# Side-chain swaps in an antibody Fv directed at RsfS

The starting design is an antibody Fv modeled against the ribosomal silencing factor RsfS from Pseudomonadota, with its heavy-chain loops lying across the target's strands and adjoining helical and loop residues.

Target: MNANELKTLVEHSLAELKAVDVETIDLAGKTDIADYMIVASGTSDRHLHALADKVHDDSKAAGHPPLGMEGEDSRDWVLVDLGDIIVHLMRPETRELYALEKLWSLPPTRS

Starting design: VH: QVQLVQSGAEVKKPGASVKVSCKAFGYKFHYGPLHWVRQAPGQGLEWVGWIFILFGDANYAQKFQGRVTMTRDTSISTAYMELSRLRSDDTAVYYCARDKPPVHAPYIWGQGTMVTVSS VL: DIQMTQSPSSVSASVGDRVTIACRASESVSNALNWYQQRPGKAPQLLIYAASRLHSGVPSRFSGSGSGTDFTLTINSLQPEDFATYYCQQSDNGSWTFGGGTKLEIK

The two are predicted to dock like this:
């Protein structure tokens, strides 16, 4: 499964559980570590963890088990590392706090 | 075991620059931000900035804008902080510290690097 | 930058006492407030994150409360190993600052 096919799988998994504000960012020219970053939000801590579990389970079932996962005990931010794709699942307020979209869509970040 | 190992102590003259390194072990270096925090002798903690390892973009405290540069080399899991135009009040222990998504806080700290700036 | 003010700057207490340390932000930080313990000669260690969440391995005698601008760290039943300096720290978009610290001394 190539990075683009995995991206589509993850986007589908998130859509099935009605993730909010799904953004897919092409990392070409930014890093060699991954091809895409996907940022999505959950409307509650339970929804956030359901999204993380769905991404984890669907990727594993497709023969692409996650390389790592951080924040399994968090209510705010869960990271799922799929190698070619880094998935960030956040509550909306956490997403605003770090302004992650700003980091990859603008010139060098101001503090 | 998760660990951050920093470069050794430095002695510098006013006007010089210093570059401190921080090597990560036992976790995926690109998972989250890395902070730099300093502490002058007998004083409190002062945030210098953070770098988002995946992108290499950094945010600096206003006090250090124009004098600090944070970089990383993901191939060797190492972060760097360079502070230029040193003065005596830059004498401090400089810590790197790992932030991770669920915590939103520096929680794994390096051992610290003493930087002494003396005339 | 958001300024963080801790009070008191130092406190003396006996083993078994309840100690309360206050932290005030110059503007709202919502719940993005962390607490650290630093023993002499050591790097700081995280105690509390997101204002009230206990970091893994931290004893339950530590608790945090507050939101917005006013925050409190409470140590119930003070132990000899709690002799240290305590820092609050806020996280906000693009700026992360520490309080001035509170030194806890055992009588």
């Amino acid at each position: 499964m190539n990075a683009n096919e995995l991206k589509t799988l993850v986007e589908h998994s998130l859509a099935e559980l009605k993730a909010v504000d799904v953004e897919t960012i092409d990392l070409a020219g930014k890093t060699d570590i991954a091809d895409y970053m996907i940022v999505a939000s959950g409307t509650s801590d339970r929804h956030l963890h359901a999204l993380a579990d769905k991404v984890h389970d669907d990727s594993k079932a497709a023969g692409h088990p996650p390389l790592g996962m951080e924040g399994e005990d968090s209510r705010d931010w869960v990271l799922v590392d799929l190698g070619d794709i880094i998935v960030h699942l956040m509550r909306p307020e956490t997403r605003e706090l770090y302004a992650l979209e700003k980091l990859w869509s603008l010139p060098p970040t101001r503090s | 075991q998760v660990q951050l190992v920093q470069s050794g102590a430095e002695v510098k003259k006013p006007g010089a620059s210093v570059k401190v390194s921080c090597k990560a072990f036992g976790y995926k270096f690109h998972y989250g931000p890395l902070h730099w925090v300093r502490q002058a002798p007998g004083q409190g903690l002062e945030w210098v900035g953070w770098i988002f390892i995946l992108f290499g973009d950094a945010n600096y405290a206003q006090k250090f804008q124009g004098r600090v540069t944070m970089t990383r080399d993901t191939s060797i899991s190492t972060a760097y902080m360079e502070l230029s135009r040193l003065r005596s009040d830059d004498t401090a222990v400089y810590y790197c510290a790992r932030d991770k998504p669920p915590v939103h806080a520096p929680y794994i700290w390096g051992q610290g690097t003493m930087v002494t700036v003396s005339s | 930058d958001i300024q963080m003010t801790q009070s008191p700057s130092s406190v003396s207490a006996s083993v078994g006492d309840r100690v309360t340390i206050a932290c005030r932000a110059s503007e709202s930080v919502s719940n993005a407030l962390n607490w650290y313990q630093q023993r002499p000669g050591k790097a700081p260690q995280l105690l509390i994150y997101a204002a009230s969440r206990l970091h893994s391995g931290v004893p339950s005698r530590f608790s945090g409360s507050g939101s917005g601008t006013d925050f409190t760290l409470t140590i119930n039943s003070l132990q000899p190993e709690d002799f240290a300096t305590y820092y609050c720290q806020q996280s906000d978009n693009g700026s992360w600052t520490f309080g001035g610290g509170t030194k806890l001394e055992i009588k």

Binder residues carry the prefix H: (heavy) or L: (light), target residues carry none, and numbering is sequential along each chain. All structures and binding effects described here are computed, not measured.

In CDR-H1, H:His30 rests on Ile33, and H:Tyr31 lies over the strand residues Glu70, Leu79 and Asp81. CDR-H2 meets a largely nonpolar surface that includes Leu27, Met37, Ile86 and Leu100. CDR-H3 reaches Glu70, Trp77 and Tyr98, while the light chain touches Arg75 and Tyr98. Each round modifies the template, meaning the best design so far.

## Round 1: L:S91E and L:N93D

Both CDR-L3 residues, L:Ser91 and L:Asn93, only graze Leu97. One would expect the doubly acidic variant to bind more weakly than the template, which is kept. Its placement is uncertain, but two carboxylates may be poor neighbors for a leucine.

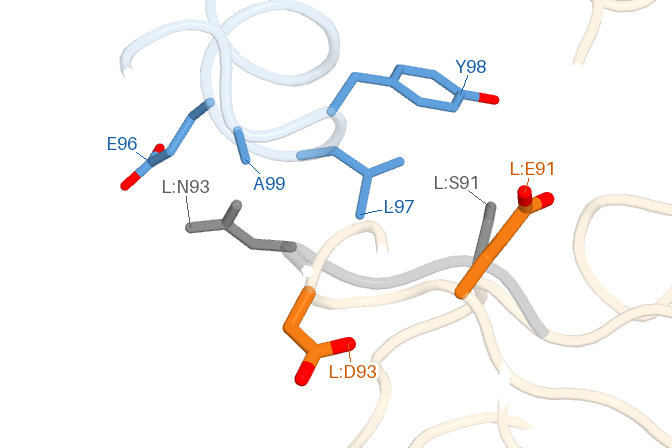
L:S91E and L:N93D near Glu96, Leu97 and Tyr98, with old side chains in gray, new ones in orange and target residues in blue. Here and below, any dashes link polar atoms that lie close in one sampled model; the text goes by what most predictions agree on, which may be fewer bonds.

## Round 2: H:Y31H and H:L54Y

H:Tyr31 covers Glu70 and Leu79 and hydrogen-bonds to Asp81, while H:Leu54 sits against Ile33, Met37 and Ile86. The variant's predicted affinity sinks below the template's. No reliable pose emerges. Histidine may fall short of Asp81, or tyrosine may crowd the aliphatic patch.

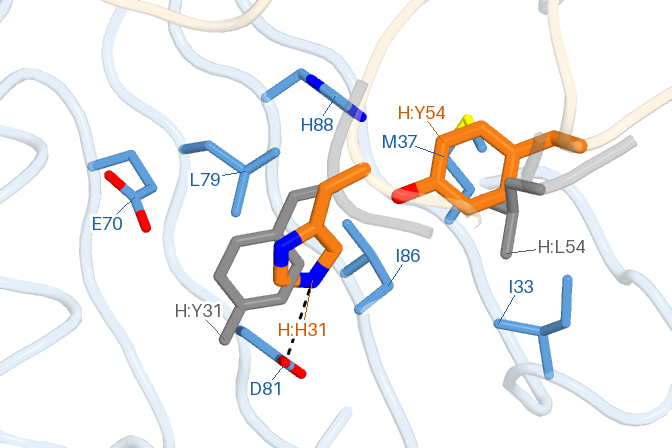
H:L54Y and H:Y31H with Ile33, Met37, Glu70, Leu79, Asp81 and Ile86.

## Round 3: H:F52H and H:R98I

H:Phe52 touches Leu100, and H:Arg98 forms a salt bridge with Glu70. The pair of swaps is predicted to be detrimental to binding. The new contacts are unresolved, although isoleucine cannot offer Glu70 the polar partner that arginine supplies in this template.

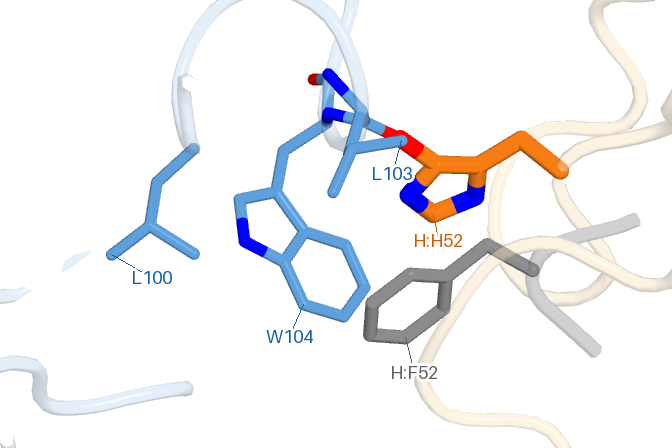
H:F52H beside Leu100, Leu103 and Trp104.

## Round 4: H:L54F and H:D57E

In CDR-H2, H:Leu54 contacts Ile33, Met37 and Ile86, whereas H:Asp57 just brushes Lys30 and Leu103. The modeled interface after these swaps is less stable. Its geometry is unclear, but the patch may accommodate a branched leucine more easily than a broad ring.

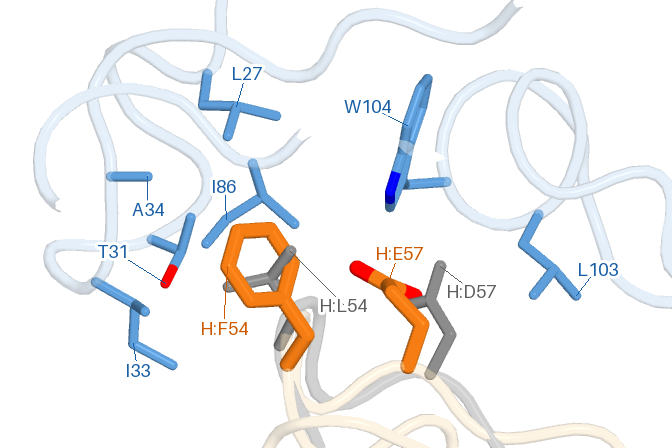
H:L54F and H:D57E among Leu27, Ile33, Ile86, Leu103 and Trp104.

## Round 5: H:H30G, H:D57Q and H:N59S

H:His30 leans on Ile33, H:Asp57 skims Lys30 and Leu103, and H:Asn59 has no lasting contact. When the swaps are modeled, the complex is destabilized. The Fv cannot be placed with confidence; loss of the side chain covering Ile33 is one possible cause.

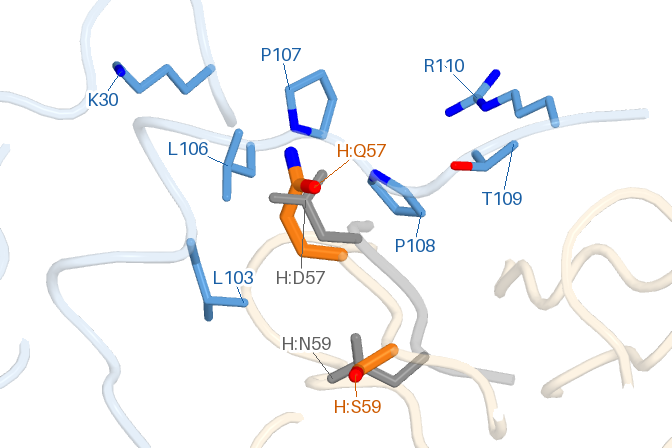
H:D57Q and H:N59S near Lys30, Leu103 and Leu106 through Arg110.

## Round 6: H:Y31T and H:W50V

H:Tyr31 spans Glu70, Leu79 and Asp81, while H:Trp50 does not consistently reach the target. If both are made smaller in this way, the Fv is expected to bind worse. No dependable structure results. Threonine is probably too short to replace the phenol, and removing tryptophan may unsettle the neighboring loops.

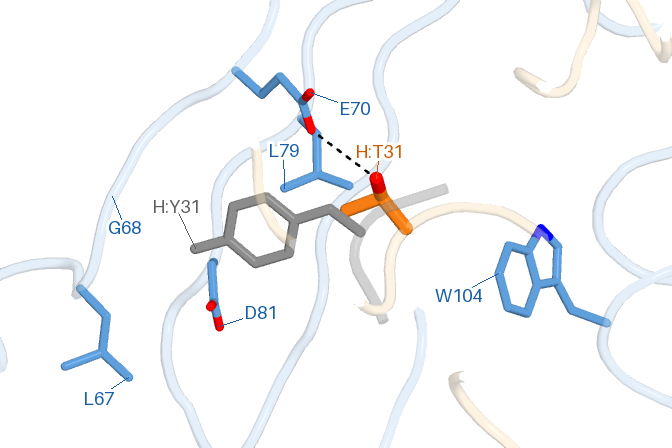
H:Y31T with Leu67, Glu70, Leu79 and Asp81.

## Round 7: H:H30I and L:N93M

These swaps put nonpolar side chains in place of H:His30, on Ile33, and L:Asn93, at the fringe of Leu97. One would expect the variant to bind more weakly than the template. Its pose is undetermined, and the original contacts do not explain the decline, since both target neighbors are themselves nonpolar.

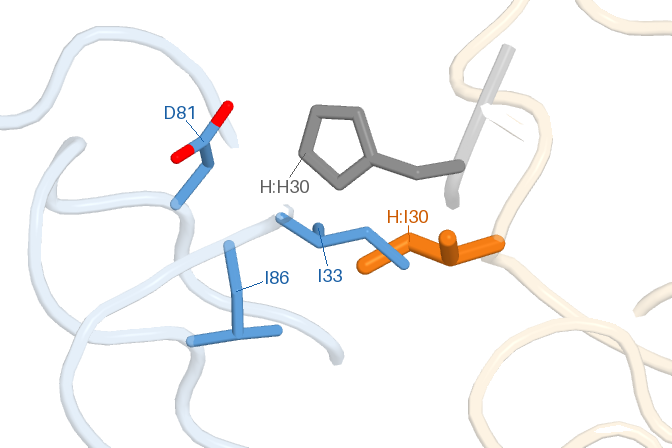
H:H30I beside Ile33, Asp81 and Ile86.

## Round 8: H:Y31S and L:R53D

H:Tyr31 hydrogen-bonds to Asp81, and L:Arg53 in CDR-L2 lies against the similarly charged Arg75. The variant's computed affinity falls below the template's. Without a settled pose, one can only infer that any relief of repulsion is outweighed by losing the tyrosine or by bringing an acid near Asp76.

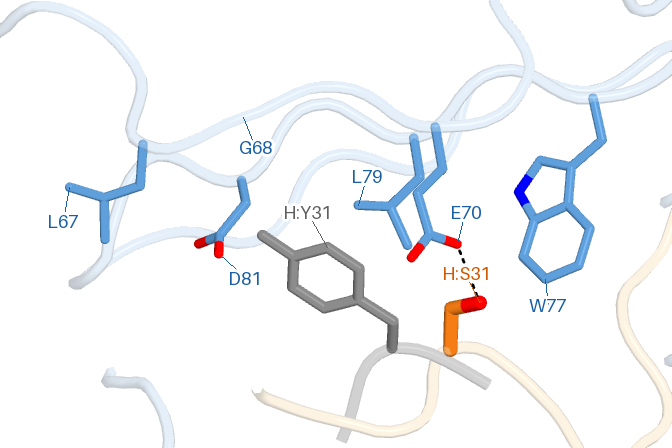
H:Y31S with Glu70, Trp77, Leu79 and Asp81.

## Round 9: H:Y31F, H:L54F and H:H104G

H:Tyr31 bonds to Asp81, H:Leu54 occupies the Ile33 patch, and H:His104 touches Trp77 and hydrogen-bonds to Tyr98. The combination is predicted to harm binding. The new arrangement is uncertain, but two hydrogen-bonding groups disappear as position 54 grows bulkier, and any of these changes could contribute.

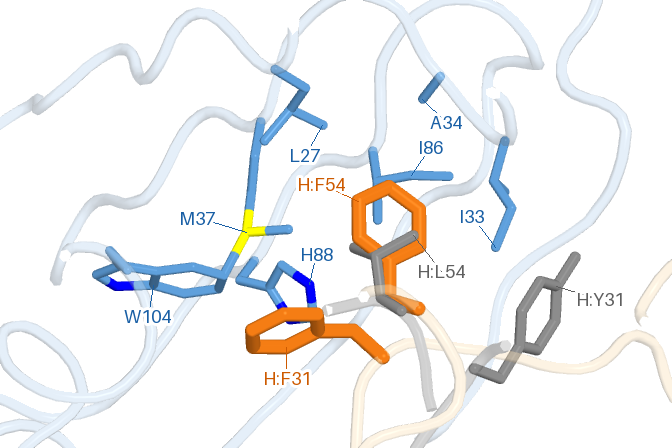
H:L54F and H:Y31F with Leu27, Ile33, Met37, Ile86 and His88.

## Round 10: H:A58L and H:P101Y

H:Ala58 makes no regular target contact, and H:Pro101 in CDR-H3 rests on Trp77. The interface after these swaps is predicted to be less stable. No trustworthy contacts can be assigned. The tyrosine hydroxyl may be costly to bury, or leucine may disturb CDR-H2.

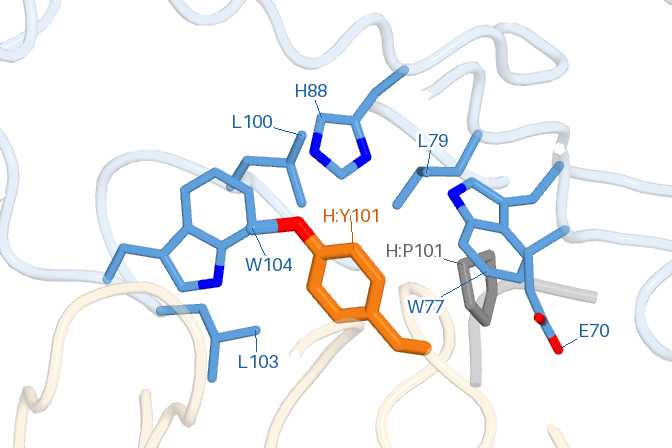
H:P101Y among Trp77, His88, Leu100 and Trp104.

## Round 11: H:P101S, H:H104G and L:N93S

H:Pro101 and H:His104 both touch Trp77, the histidine also bonds to Tyr98, and L:Asn93 grazes Leu97. Modeling these swaps destabilizes the complex, so the starting design remains the template. The pose is ill defined, but the smaller residues presumably leave Trp77 and Tyr98 less covered.

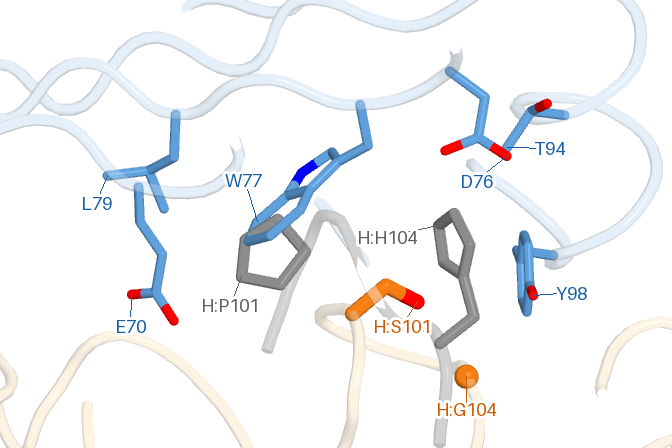
H:H104G and H:P101S near Asp76, Trp77, Thr94 and Tyr98.

## Round 12: H:G32Y and H:P101F

H:Gly32 in CDR-H1 has no persistent contact, and H:Pro101 touches only Trp77. If both become aromatic, the Fv is expected to bind far better. This variant becomes the template.

H:Tyr32 hydrogen-bonds to Glu70 and lies against Trp77. H:Phe101 contacts Trp77, His88, Leu100 and Trp104, bridging strand and helix residues. The Fv shifts: H:Trp50 meets Leu103, H:Pro102 meets Trp77, and the H:Leu54 backbone bonds to Thr31. In exchange, H:Phe52 leaves Leu100, H:Leu54 leaves Met37, and the salt bridge from H:Arg98 to Glu70 is lost.

The phenyl ring probably fills a largely nonpolar hollow that proline cannot, while tyrosine takes over as a partner for Glu70. Unlike the tyrosine tried at position 101 in round 10, phenylalanine has no hydroxyl to bury. The accompanying swaps differ, however, so neither new ring can be credited alone.

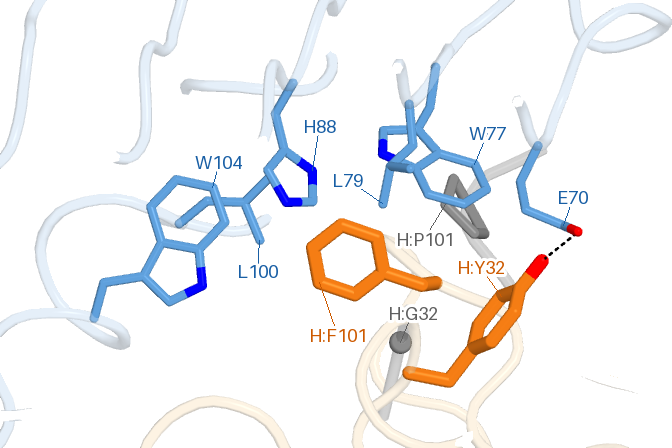
H:P101F and H:G32Y with Glu70, Trp77, His88, Leu100 and Trp104.

## Round 13: H:Y31F, H:V103S and L:R53N

In the new template, H:Tyr31 still bonds to Asp81, H:Val103 lies on Tyr98, and L:Arg53 forms a salt bridge with Asp76. The variant's predicted affinity sinks far below the template's, and the swaps are dropped. No clear pose remains, perhaps because a hydrogen bond, a nonpolar contact and a charge pair are given up together.

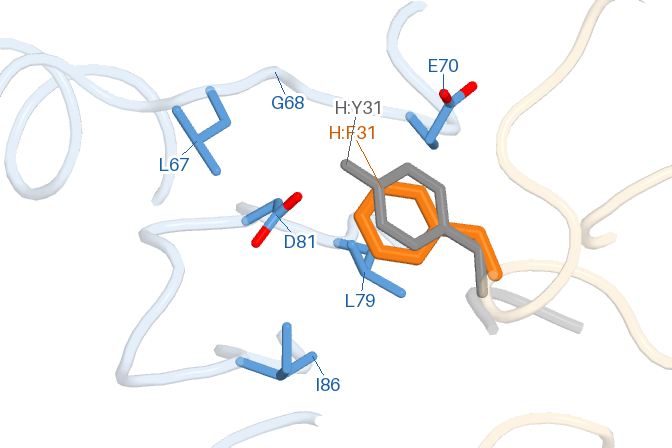
H:Y31F with Leu67, Glu70, Leu79, Asp81 and Ile86.

## Round 14: H:F52Q and L:A32G

H:Phe52 now sits against Leu103 and Trp104, and L:Ala32 in CDR-L1 touches Leu97. The pair is predicted to be beneficial for binding, and both swaps enter the template.

H:Gln52 hydrogen-bonds to the backbone of Leu103, while L:Gly32 keeps only a glancing contact with Leu97. An amide may suit this helical segment because it can satisfy a polar group that a phenyl ring cannot. The glycine's contribution is not separable.

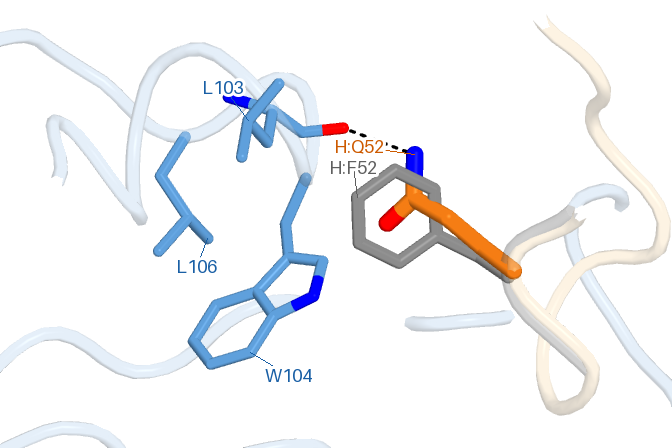
H:F52Q beside Leu103, Trp104 and Leu106.

## Round 15: H:Y31F and H:H104G

H:Tyr31 covers Glu70 and Leu79 and bonds to Asp81. H:His104 touches Tyr98 and Leu103 and bonds to the Tyr98 backbone. The modeled interface after the swaps is far less stable, so the template stands.

H:Phe31 contacts Leu79, Asp81 and Ile86 but makes no hydrogen bond, and H:Gly104 has no sustained contact. The Fv shifts, and H:Lys28 gains a salt bridge with Asp81. That bridge apparently cannot repay the loss of two hydrogen bonds and the histidine's packing.

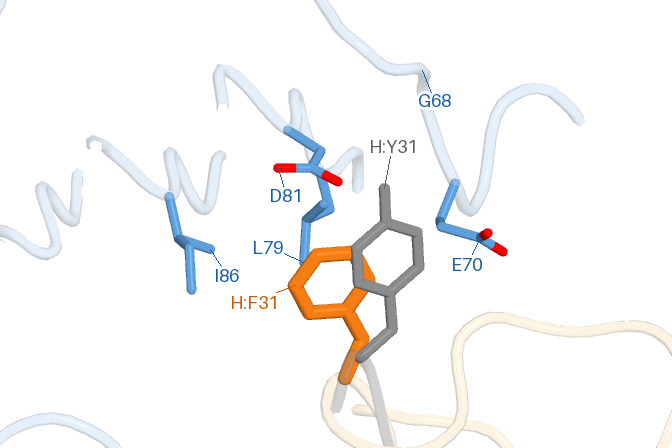
H:Y31F near Gly68, Glu70, Leu79, Asp81 and Ile86.

## Round 16: H:H30K and H:Y31Q

H:His30 rests on Ile33, next to H:Tyr31 on Glu70, Leu79 and Asp81. When these swaps are modeled, the complex is strongly destabilized, and neither is retained. The contacts cannot be read reliably, but flexible polar side chains are probably poor substitutes for flat rings over Ile33 and Leu79.

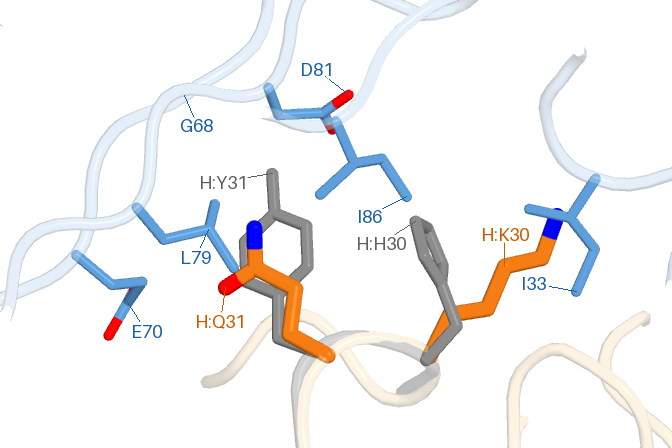
H:Y31Q and H:H30K, laid onto the template's pose, with Ile33, Glu70, Leu79 and Asp81.

## Round 17: H:G56D, L:H55D and L:D92Y

Neither H:Gly56 nor L:His55 steadily engages the target, and L:Asp92 in CDR-L3 only skims Leu97. If these swaps are made, the Fv is expected to bind better. All three are carried forward.

L:Tyr92 settles against Leu97, while both new aspartates remain without stable contacts. A ring plausibly suits this leucine better than a carboxylate does, although indirect effects of the aspartates on loop shape or overall charge cannot be excluded.

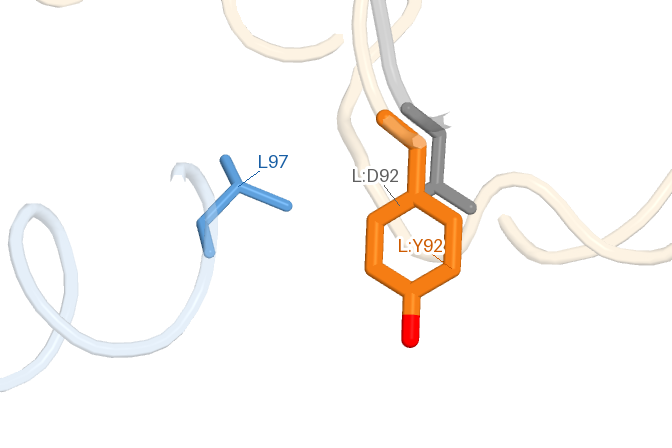
L:D92Y beside Leu97.

## Round 18: H:Y31E, H:F101P and L:S91E

H:Tyr31 bonds to Asp81, H:Phe101 sits among Trp77, His88, Leu100 and Trp104, and L:Ser91 brushes Tyr98. One would expect this variant to bind far more weakly than the template, which is unchanged. No convincing pose is obtained. Glutamate at position 31 would probably repel Glu70 and Asp81, and proline would vacate much of the space that phenylalanine fills.

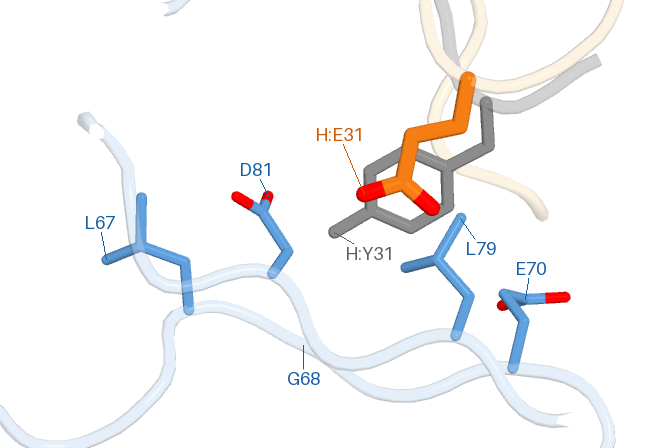
H:Y31E, laid onto the template's pose, with Leu67, Glu70, Leu79 and Asp81.

## The final design

The best design of the series is the round 17 variant, which is predicted to bind far better than the start. It carries H:G32Y, H:F52Q, H:G56D, H:P101F, L:A32G, L:H55D and L:D92Y.

Final design: VH: QVQLVQSGAEVKKPGASVKVSCKAFGYKFHYYPLHWVRQAPGQGLEWVGWIQILFDDANYAQKFQGRVTMTRDTSISTAYMELSRLRSDDTAVYYCARDKFPVHAPYIWGQGTMVTVSS VL: DIQMTQSPSSVSASVGDRVTIACRASESVSNGLNWYQQRPGKAPQLLIYAASRLDSGVPSRFSGSGSGTDFTLTINSLQPEDFATYYCQQSYNGSWTFGGGTKLEIK

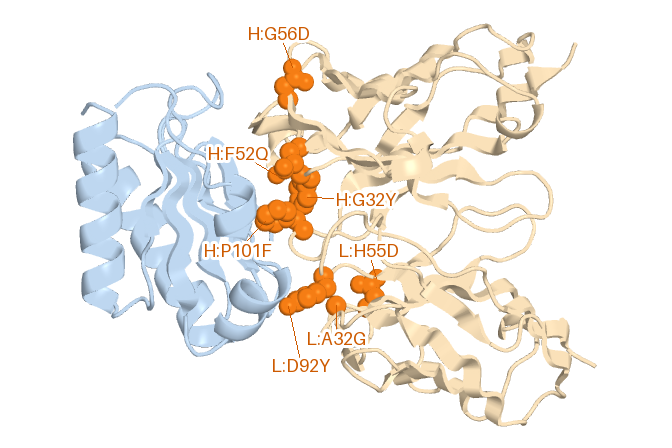
The whole final complex, with the target in pale blue, the binder in pale orange and side chains that differ from the start as orange spheres.

## What the predictions favor against RsfS

The predictions favor aromatic side chains over the target's strands, with hydroxyls where acids can accept them. H:Tyr31 covers Leu79 and bonds to Asp81, H:Tyr32 covers Trp77 and bonds to Glu70, and the nonpolar H:Phe101 sits among Trp77, His88, Leu100 and Trp104.

Along the helical residues, they favor close packing supplemented by hydrogen bonds. H:Pro102, H:Val103 and H:His104 gather around Tyr98, with the histidine bonding to its backbone. H:Trp50 covers Leu103, L:Tyr92 covers Leu97, and H:Gln52 supplies a hydrogen bond, which in the final model goes to Trp104. The loop residues from Leu27 to Ile33 are met by H:His30, H:Leu54 and H:Phe55, while Asp76 takes a salt bridge from L:Arg53 and a hydrogen bond from L:Tyr49.

The predictions disfavor variants that replace H:His30 or H:Tyr31, put a ring in place of H:Leu54, reduce H:His104 to glycine, leave a small residue at heavy-chain position 101, remove the charge of L:Arg53, or make L:Ser91 acidic. Because every round combines swaps, these are trends across variants, and the best supported is to keep a tyrosine facing Asp81.